Fitting a minibinder to an SRPBCC domain-containing protein

A site that mixes greasy and charged side chains asks a binder to cover nonpolar surface without leaving polar groups stranded from water and partners. The target here, an SRPBCC domain-containing protein from Lewinellaceae, posed that problem with aromatic rings and methionines alongside acids, amides and lysines. The binder was an 83-residue minibinder. All structures and binding outcomes below were computed, and none was measured.

Target sequence, possibly one domain of the protein: MENTVWEFQHAVTCQASCAQIWSFLTDVTNWERLEGTTVNWIRIYGPFDTGTNGETKMPGKMPQRWVIGPVEEERLMVIEVPLEGAVFYNRTELESLEEGKTRILRTMSLAGPNAAGMTDGMQAFEQNAPLGLAKMAREIEAKVAEERKNS

Starting binder: DDEIDADELEEIVERLFEKYKGRFGKLMNKLAKAARKGDEDGLEEVAENFDDFDDDDYDDLIKLYRLFRNFSFWFPIYLLNYK

A model of the two together, with the target as the first chain:
């Protein structure tokens, strides 16, 4: 769908390599842990590659289907979330800044016939996305530190 | 640790949606604005925009405010599907 009506972008620096960040992001159990109370479970039905479906179960709702879009290992992933007459895109790009230090760029967008009526809900994403991205970066750094301690 | 569990989240959202109905989106946008400021006092400003806002609503909103400040990719999508 080419009719993008909303887009938001934010970047954070993470003290981890692209490979370490990628390993974290491709394990959907990490998504589940970061969400906490807002999610009952997250499931992926196949390898982490383009076209693989997944589902996220939120309290009191039927599972929400999502699909993996473009994937370039250790550099780019897009998660696509079909809604009623719209699609939400969560694009994550990794850029190595120096050894063990990576820029994580997240681009979120909404497109489709019903997207214009949903922009109020997207303001919530804009308000909280920087906080969530920072939390994710800190969790990755903590996991990397824990792995070094246990190795 | 004052985080609510999944059953409490569902109950809160259902109560607010049933009370606010077509105004629910406006309520959630103002809540998100307060959460961005990182200041619970901003929730009092939310109350000023709704004549029927009461203390029970405020208690519910504080709990949701705390969730909005956590990493939550799915919570806004959850609210969109309530329409």
């Amino acid at each position: 769908m080419e009719n993008t009506v909303w887009e938001f972008q934010h970047a954070v620096t993470c003290q981890a390599s692209c490979a370490q960040i990628w390993s974290f992001l491709t394990d959907v159990t990490n998504w589940e842990r970061l969400e906490g109370t807002t999610v009952n479970w997250i499931r992926i039905y196949g390898p982490f590659d383009t076209g693989t479906n997944g589902e996220t179960k939120m309290p009191g709702k039927m599972p929400q289907r999502w699909v993996i879009g473009p994937v370039e290992e250790e550099r780019l992933m897009v998660i696509e979330v079909p809604l009623e007459g719209a699609v939400f895109y969560n694009r994550t790009e990794l850029e190595s800044l120096e050894e063990g230090k990576t820029r994580i760029l997240r681009t979120m967008s909404l497109a489709g016939p019903n997207a214009a009526g949903m922009t109020d809900g997207m303001q919530a994403f804009e308000q909280n996305a920087p906080l969530g991205l920072a939390k994710m970066a800190r969790e990755i750094e903590a996991k990397v530190a824990e792995e070094r301690k246990n190795s | 640790d004052d985080e609510i569990d999944a059953d409490e989240l569902e109950e809160i959202v259902e109560r607010l949606f049933e009370k606010y109905k077509g105004r629910f989106g406006k309520l959630m946008n103002k809540l998100a604005k307060a959460a961005r400021k990182g200041d619970e006092d901003g929730l009092e400003e939310v109350a000023e925009n709704f004549d029927d806002f009461d203390d029970d609503d405020y208690d519910d909103l504080i709990k949701l405010y705390r969730l909005f400040r956590n990493f939550s990719f799915w919570f806004p999508i959850y609210l969109l599907n309530y329409k």

Each variant carried a mutation in the binder and was compared with the baseline, the best design up to that point.

1. A6->P left predicted binding about the same. The starting binder could not be placed reliably on the target, whereas the variant set P6, in its first helix, against target P59. That contact brought no clear advantage, and alanine stayed.

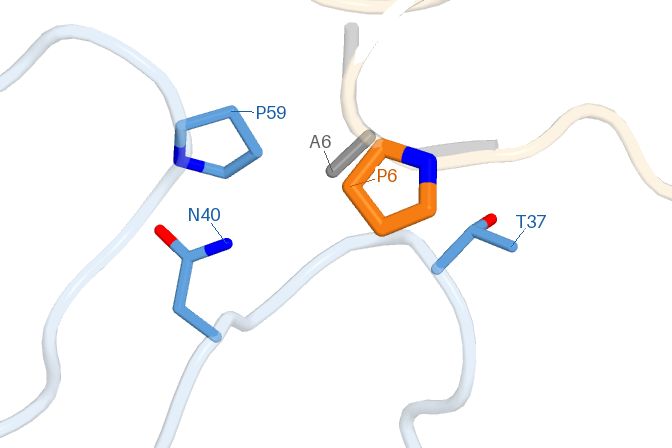
A6->P is shown with target T37, N40 and P59, with the old side chain gray, the new one orange and target residues blue. Throughout, dashed lines are the polar contacts of just the one model drawn; some don't hold up in repeat predictions, and the text doesn't count them.

2. With W74->Y, predicted binding suffered. The mutation put a smaller, more polar aromatic group in the binder's fifth helix. Neither version had a dependable placement, so contacts could not explain the decline. Tryptophan was retained.

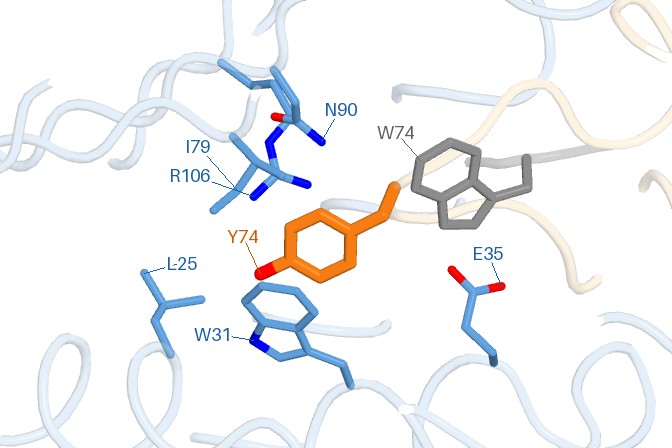
W74->Y is shown near target W31, E35 and N90, with the old binder laid onto the new pose.

3. The thing to know about R36->A is that it strengthened the modelled interaction. The binder now took up a credible position, with A36 in its second helix resting against target Q127. A methyl group probably allowed an approach that the long, charged arginine had hindered. This variant became the baseline.

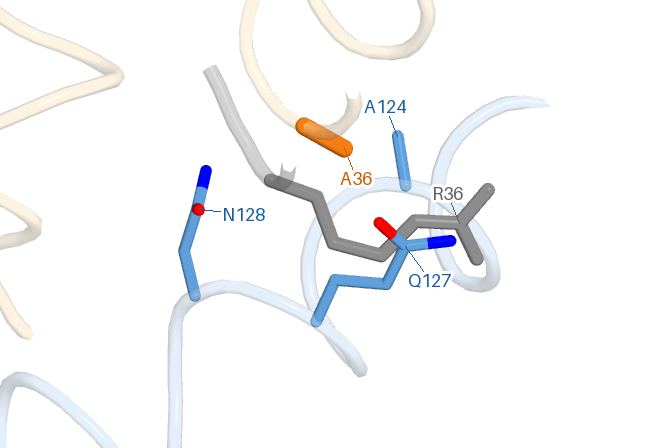
R36->A is shown with target A124, Q127 and N128.

4. For A36->W, expected affinity was lower. Alanine had fitted against target Q127, but with tryptophan the complex was no longer well defined. Since arginine had also fared worse than alanine, bulk seemed a likelier obstacle than charge alone. A36 stayed.

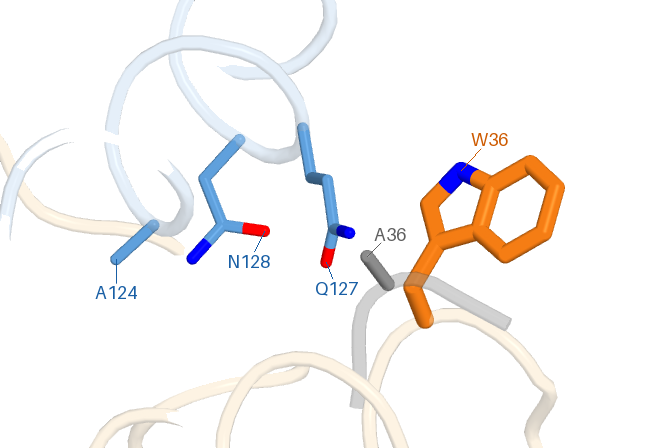
A36->W is shown beside target A124, Q127 and N128.

5. F73->S made the design bind worse in the prediction. In the fifth helix, F73 had packed against target F88 and N90 while its backbone hydrogen-bonded to target E35. Serine left the binder without a reliable position, suggesting that the ring's nonpolar bulk helped seat it. Phenylalanine was kept.

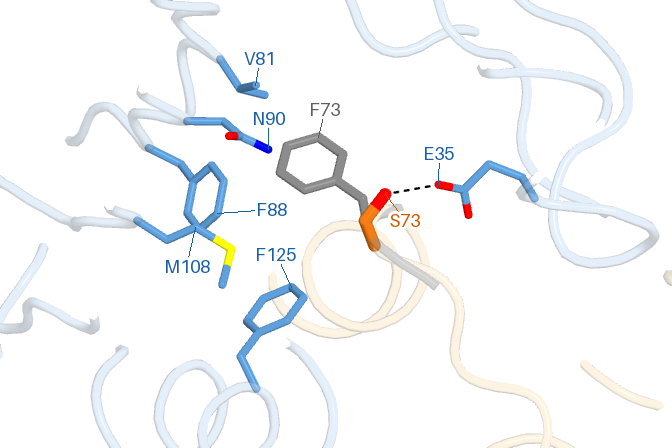
F73->S is shown among target E35, V81, F88, N90, M108 and F125.

6. With D52->G, computed binding improved. Neither residue at this loop position kept contact with the target. Elsewhere, binder N29 exchanged packing on target D120 for a hydrogen bond to its backbone and contact with target Q123. The backbone of binder N70 gained a hydrogen bond to target K135, while binder F71 left target F125 and A129. Added flexibility or the removal of a charge may have acted indirectly. The mutation was carried forward.

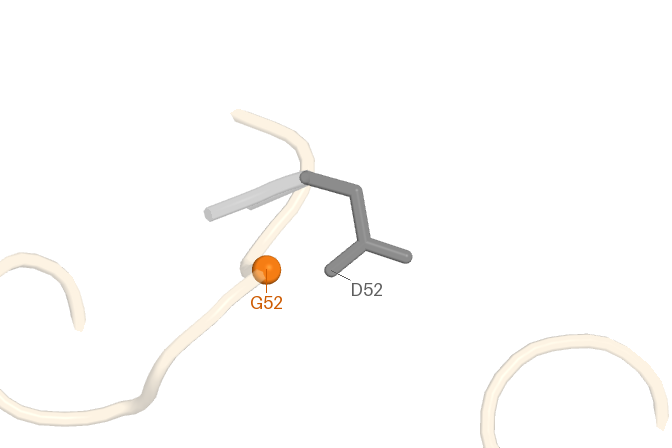
D52->G is shown with the old binder laid onto the new pose and no target residue near enough to draw.

7. K83->R strengthened the predicted interaction. At the binder's C-terminus, lysine had only grazed target M118, whereas arginine lay against it. Both are positive, so the gain plausibly came from the reach and flat face of the guanidinium group. R83 joined the baseline.

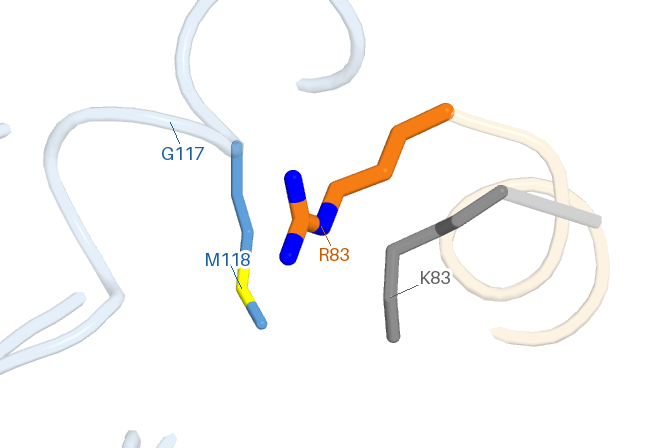
K83->R is shown with target G117 and M118.

8. For A6->P, retried on the current baseline, predicted binding was far lower. Either residue touched target P59, but binder N70 lost its backbone hydrogen bond to target K135, and binder F73 lost contact with target M108 and F125. Proline's rigid backbone may have disturbed a fit that the starting design had not yet had to lose. Alanine stayed.

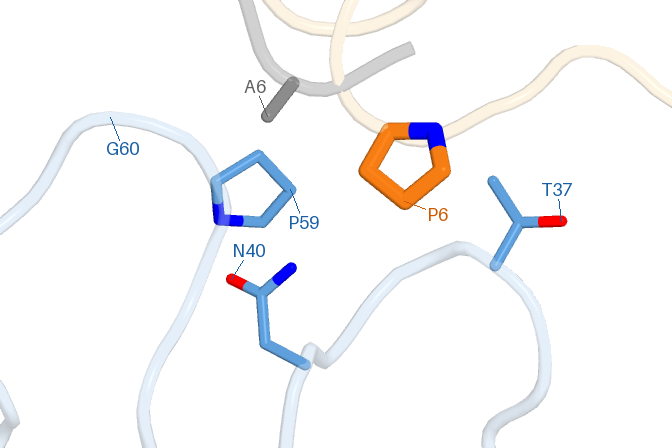
A6->P is shown near target T37, N40, P59 and G60.

9. N70->S made the design a worse binder in the model. The loop asparagine had hydrogen-bonded to target T38 and, through its backbone, to target K135; the shorter serine held no lasting contact. Binder A6 and N29 also lost contacts. New packing by binder L9, F71 and L80 apparently did not compensate, and N70 was retained.

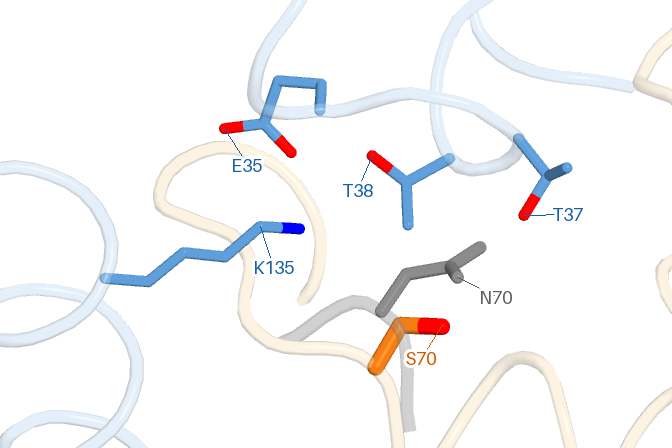
N70->S is shown with target E35, T37, T38 and K135.

10. On the matter of P76->G, predicted binding improved greatly. Proline in the fifth helix had pressed against target A124 and F125, while glycine scarcely reached F125. Binder F71 now packed against both, and binder F68 met target N128. Hydrogen bonds from binder N29 to target A124 and binder N70 to target K135 were lost, as was F71's contact with target L131. Removing proline probably gave nearby aromatic rings the room or freedom to settle. This became the baseline.

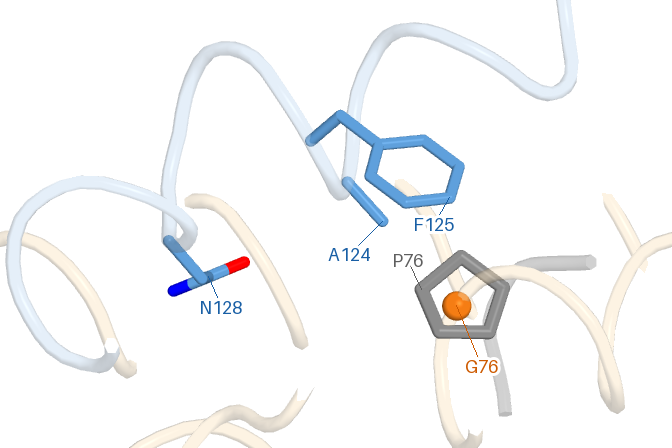
P76->G is shown beside target A124, F125 and N128.

11. Y82->H sharply weakened the modelled interaction. In the binder's tail, tyrosine had lain along target K61 and hydrogen-bonded to it. Histidine hardly reached that lysine, and binder N81 lost it too, although binder L80 gained contact with target F125. The larger ring was probably a better cover for the lysine's hydrocarbon stem. Y82 stayed.

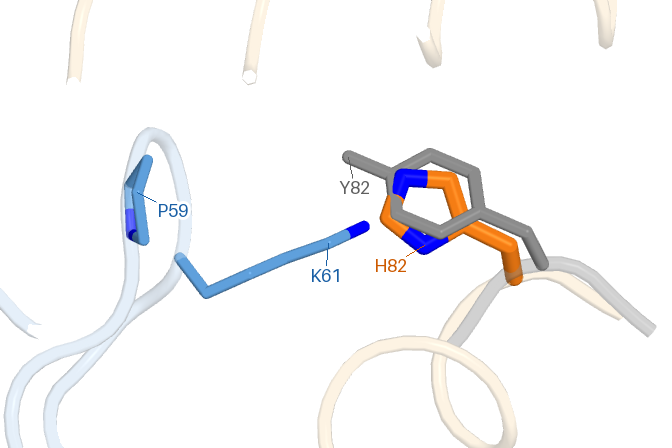
Y82->H is shown with target P59 and K61.

12. For I77->M, expected affinity was about steady. Both side chains reached from the fifth helix to target F88 and F125, with methionine trading target M58 for V81 and L83. This greasy patch seemed to accept either nonpolar shape. The baseline kept isoleucine.

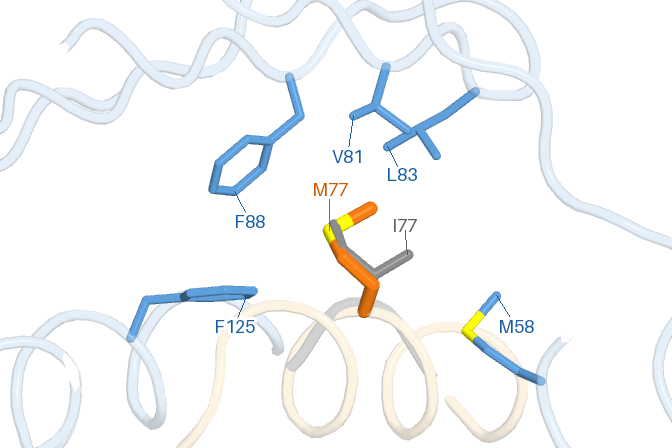
I77->M is shown among target M58, V81, L83, F88 and F125.

13. F71->I made predicted binding far worse. From the loop before the fifth helix, phenylalanine had spanned target A124, F125, N128 and A129; isoleucine kept only N128. Binder W74 and I77 also lost target Q64 and M58, respectively, though binder N29 gained a hydrogen bond to target Q123. A shorter, branched side chain apparently could not replace the broad ring, and F71 remained.

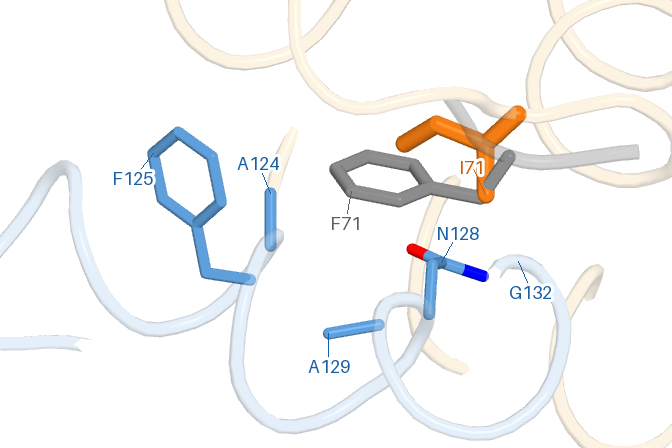
F71->I is shown with target A124, F125, N128, A129 and G132.

14. With N81->Q, computed binding was essentially unaffected. Either amide, at the end of the fifth helix, rested on target K61. That lysine lost its salt bridge with binder E14 and its hydrogen bond with binder Y82, suggesting that neither was essential and that the tyrosine mattered more for packing. The mutation was not adopted.

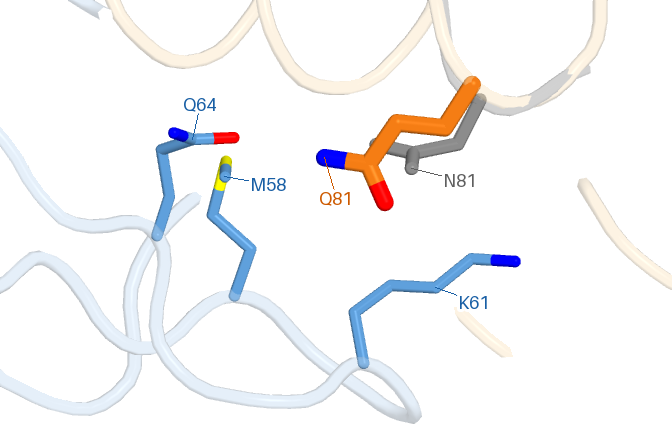
N81->Q is shown near target M58, K61 and Q64.

15. The thing to know about A36->L is that it weakened the predicted interaction. Leucine touched target N128 as well as Q127, binder F68 swapped packing on N128 for a backbone hydrogen bond, and binder N29 gained a hydrogen bond to target Q123. Despite the added contacts, bulk probably compromised the fit, as with arginine and tryptophan. Alanine stayed.

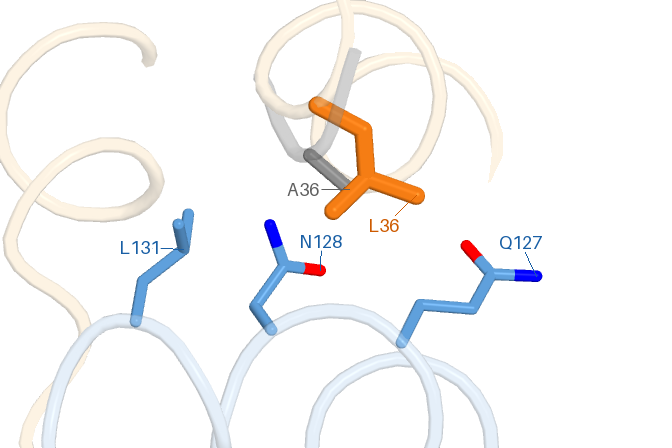
A36->L is shown with target Q127, N128 and L131.

16. For E10->L, modelled binding held roughly steady. Both residues lay against target P59 and G60 from the binder's first helix, so this contact seemed indifferent to whether the side chain was acidic or nonpolar. The baseline was unchanged.

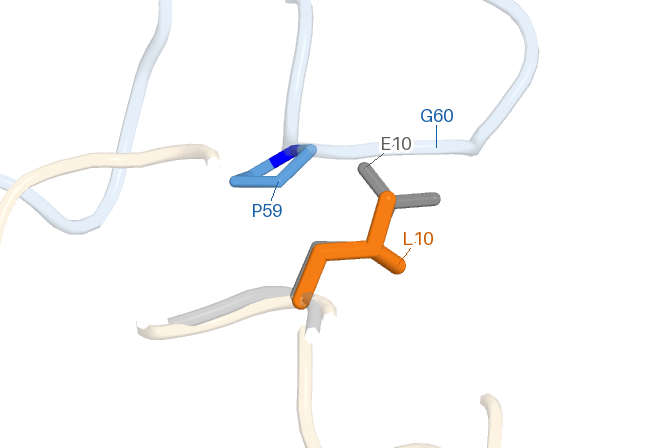
E10->L is shown beside target P59 and G60.

17. W74->I made the design bind far worse in the prediction. Tryptophan had nestled among target E35, V39, T56, M58, Q64, W66 and V81, with a backbone hydrogen bond to E35. Isoleucine gave no trustworthy placement. Together with the earlier tyrosine result, this suggested a pocket that needed the large indole ring. W74 was kept.

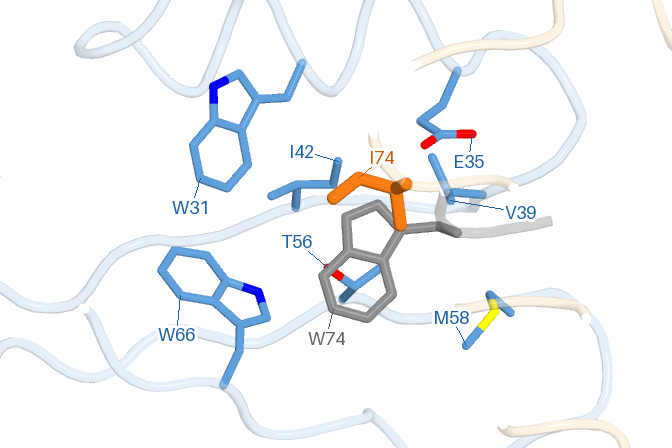
W74->I is shown among target E35, V39, T56, M58 and W66.

18. With R83->D, predicted binding suffered. In this baseline, arginine packed against target D120 and formed a salt bridge with it. Aspartate touched target M118 but brought a negative charge close to D120, probably replacing attraction with repulsion. Arginine stayed.

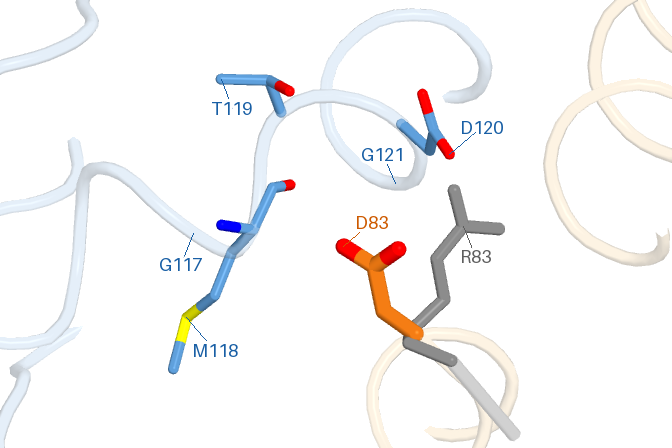
R83->D is shown with target M118, T119 and D120.

The best design was variant 10, carrying R36->A/D52->G/P76->G/K83->R. Its predicted binding was far better than that of the start, and its interface was modelled with confidence.

Final binder: DDEIDADELEEIVERLFEKYKGRFGKLMNKLAKAAAKGDEDGLEEVAENFDGFDDDDYDDLIKLYRLFRNFSFWFGIYLLNYR

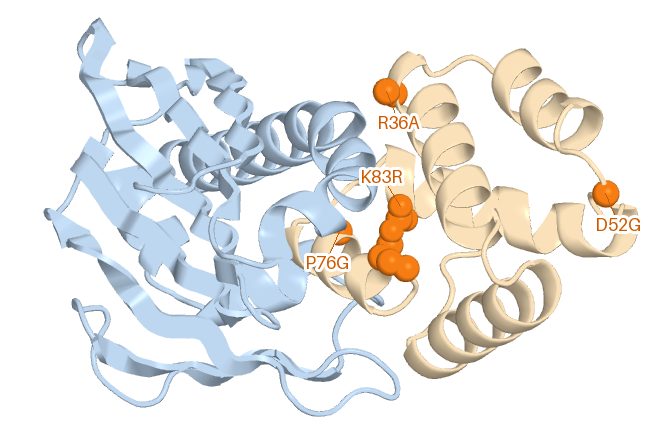
The whole final complex is shown with the target pale blue, the binder pale orange and the side chains that differ from the start as orange spheres.

The predictions favored an aromatic core on the binder: F71 across the target helix around A124 to A129, F73 against target F88 and N90, and W74 in the pocket lined by target V39, M58 and W66. Beside them, binder position 77 accepted isoleucine or methionine. At the binder's tail, the preferred residues were Y82 against target K61 and R83 near target D120.

Small residues were favored at binder positions 36 and 76, alanine and glycine respectively, and glycine at 52 helped from outside the interface. Positions 10 and 81 tolerated the replacements tried. The predictions argued against bulk at 36, proline at 76 or, in a well-placed binder, at 6, serine at 70, an acid at 83, and smaller side chains in place of the aromatic residues at 71, 73, 74 and 82.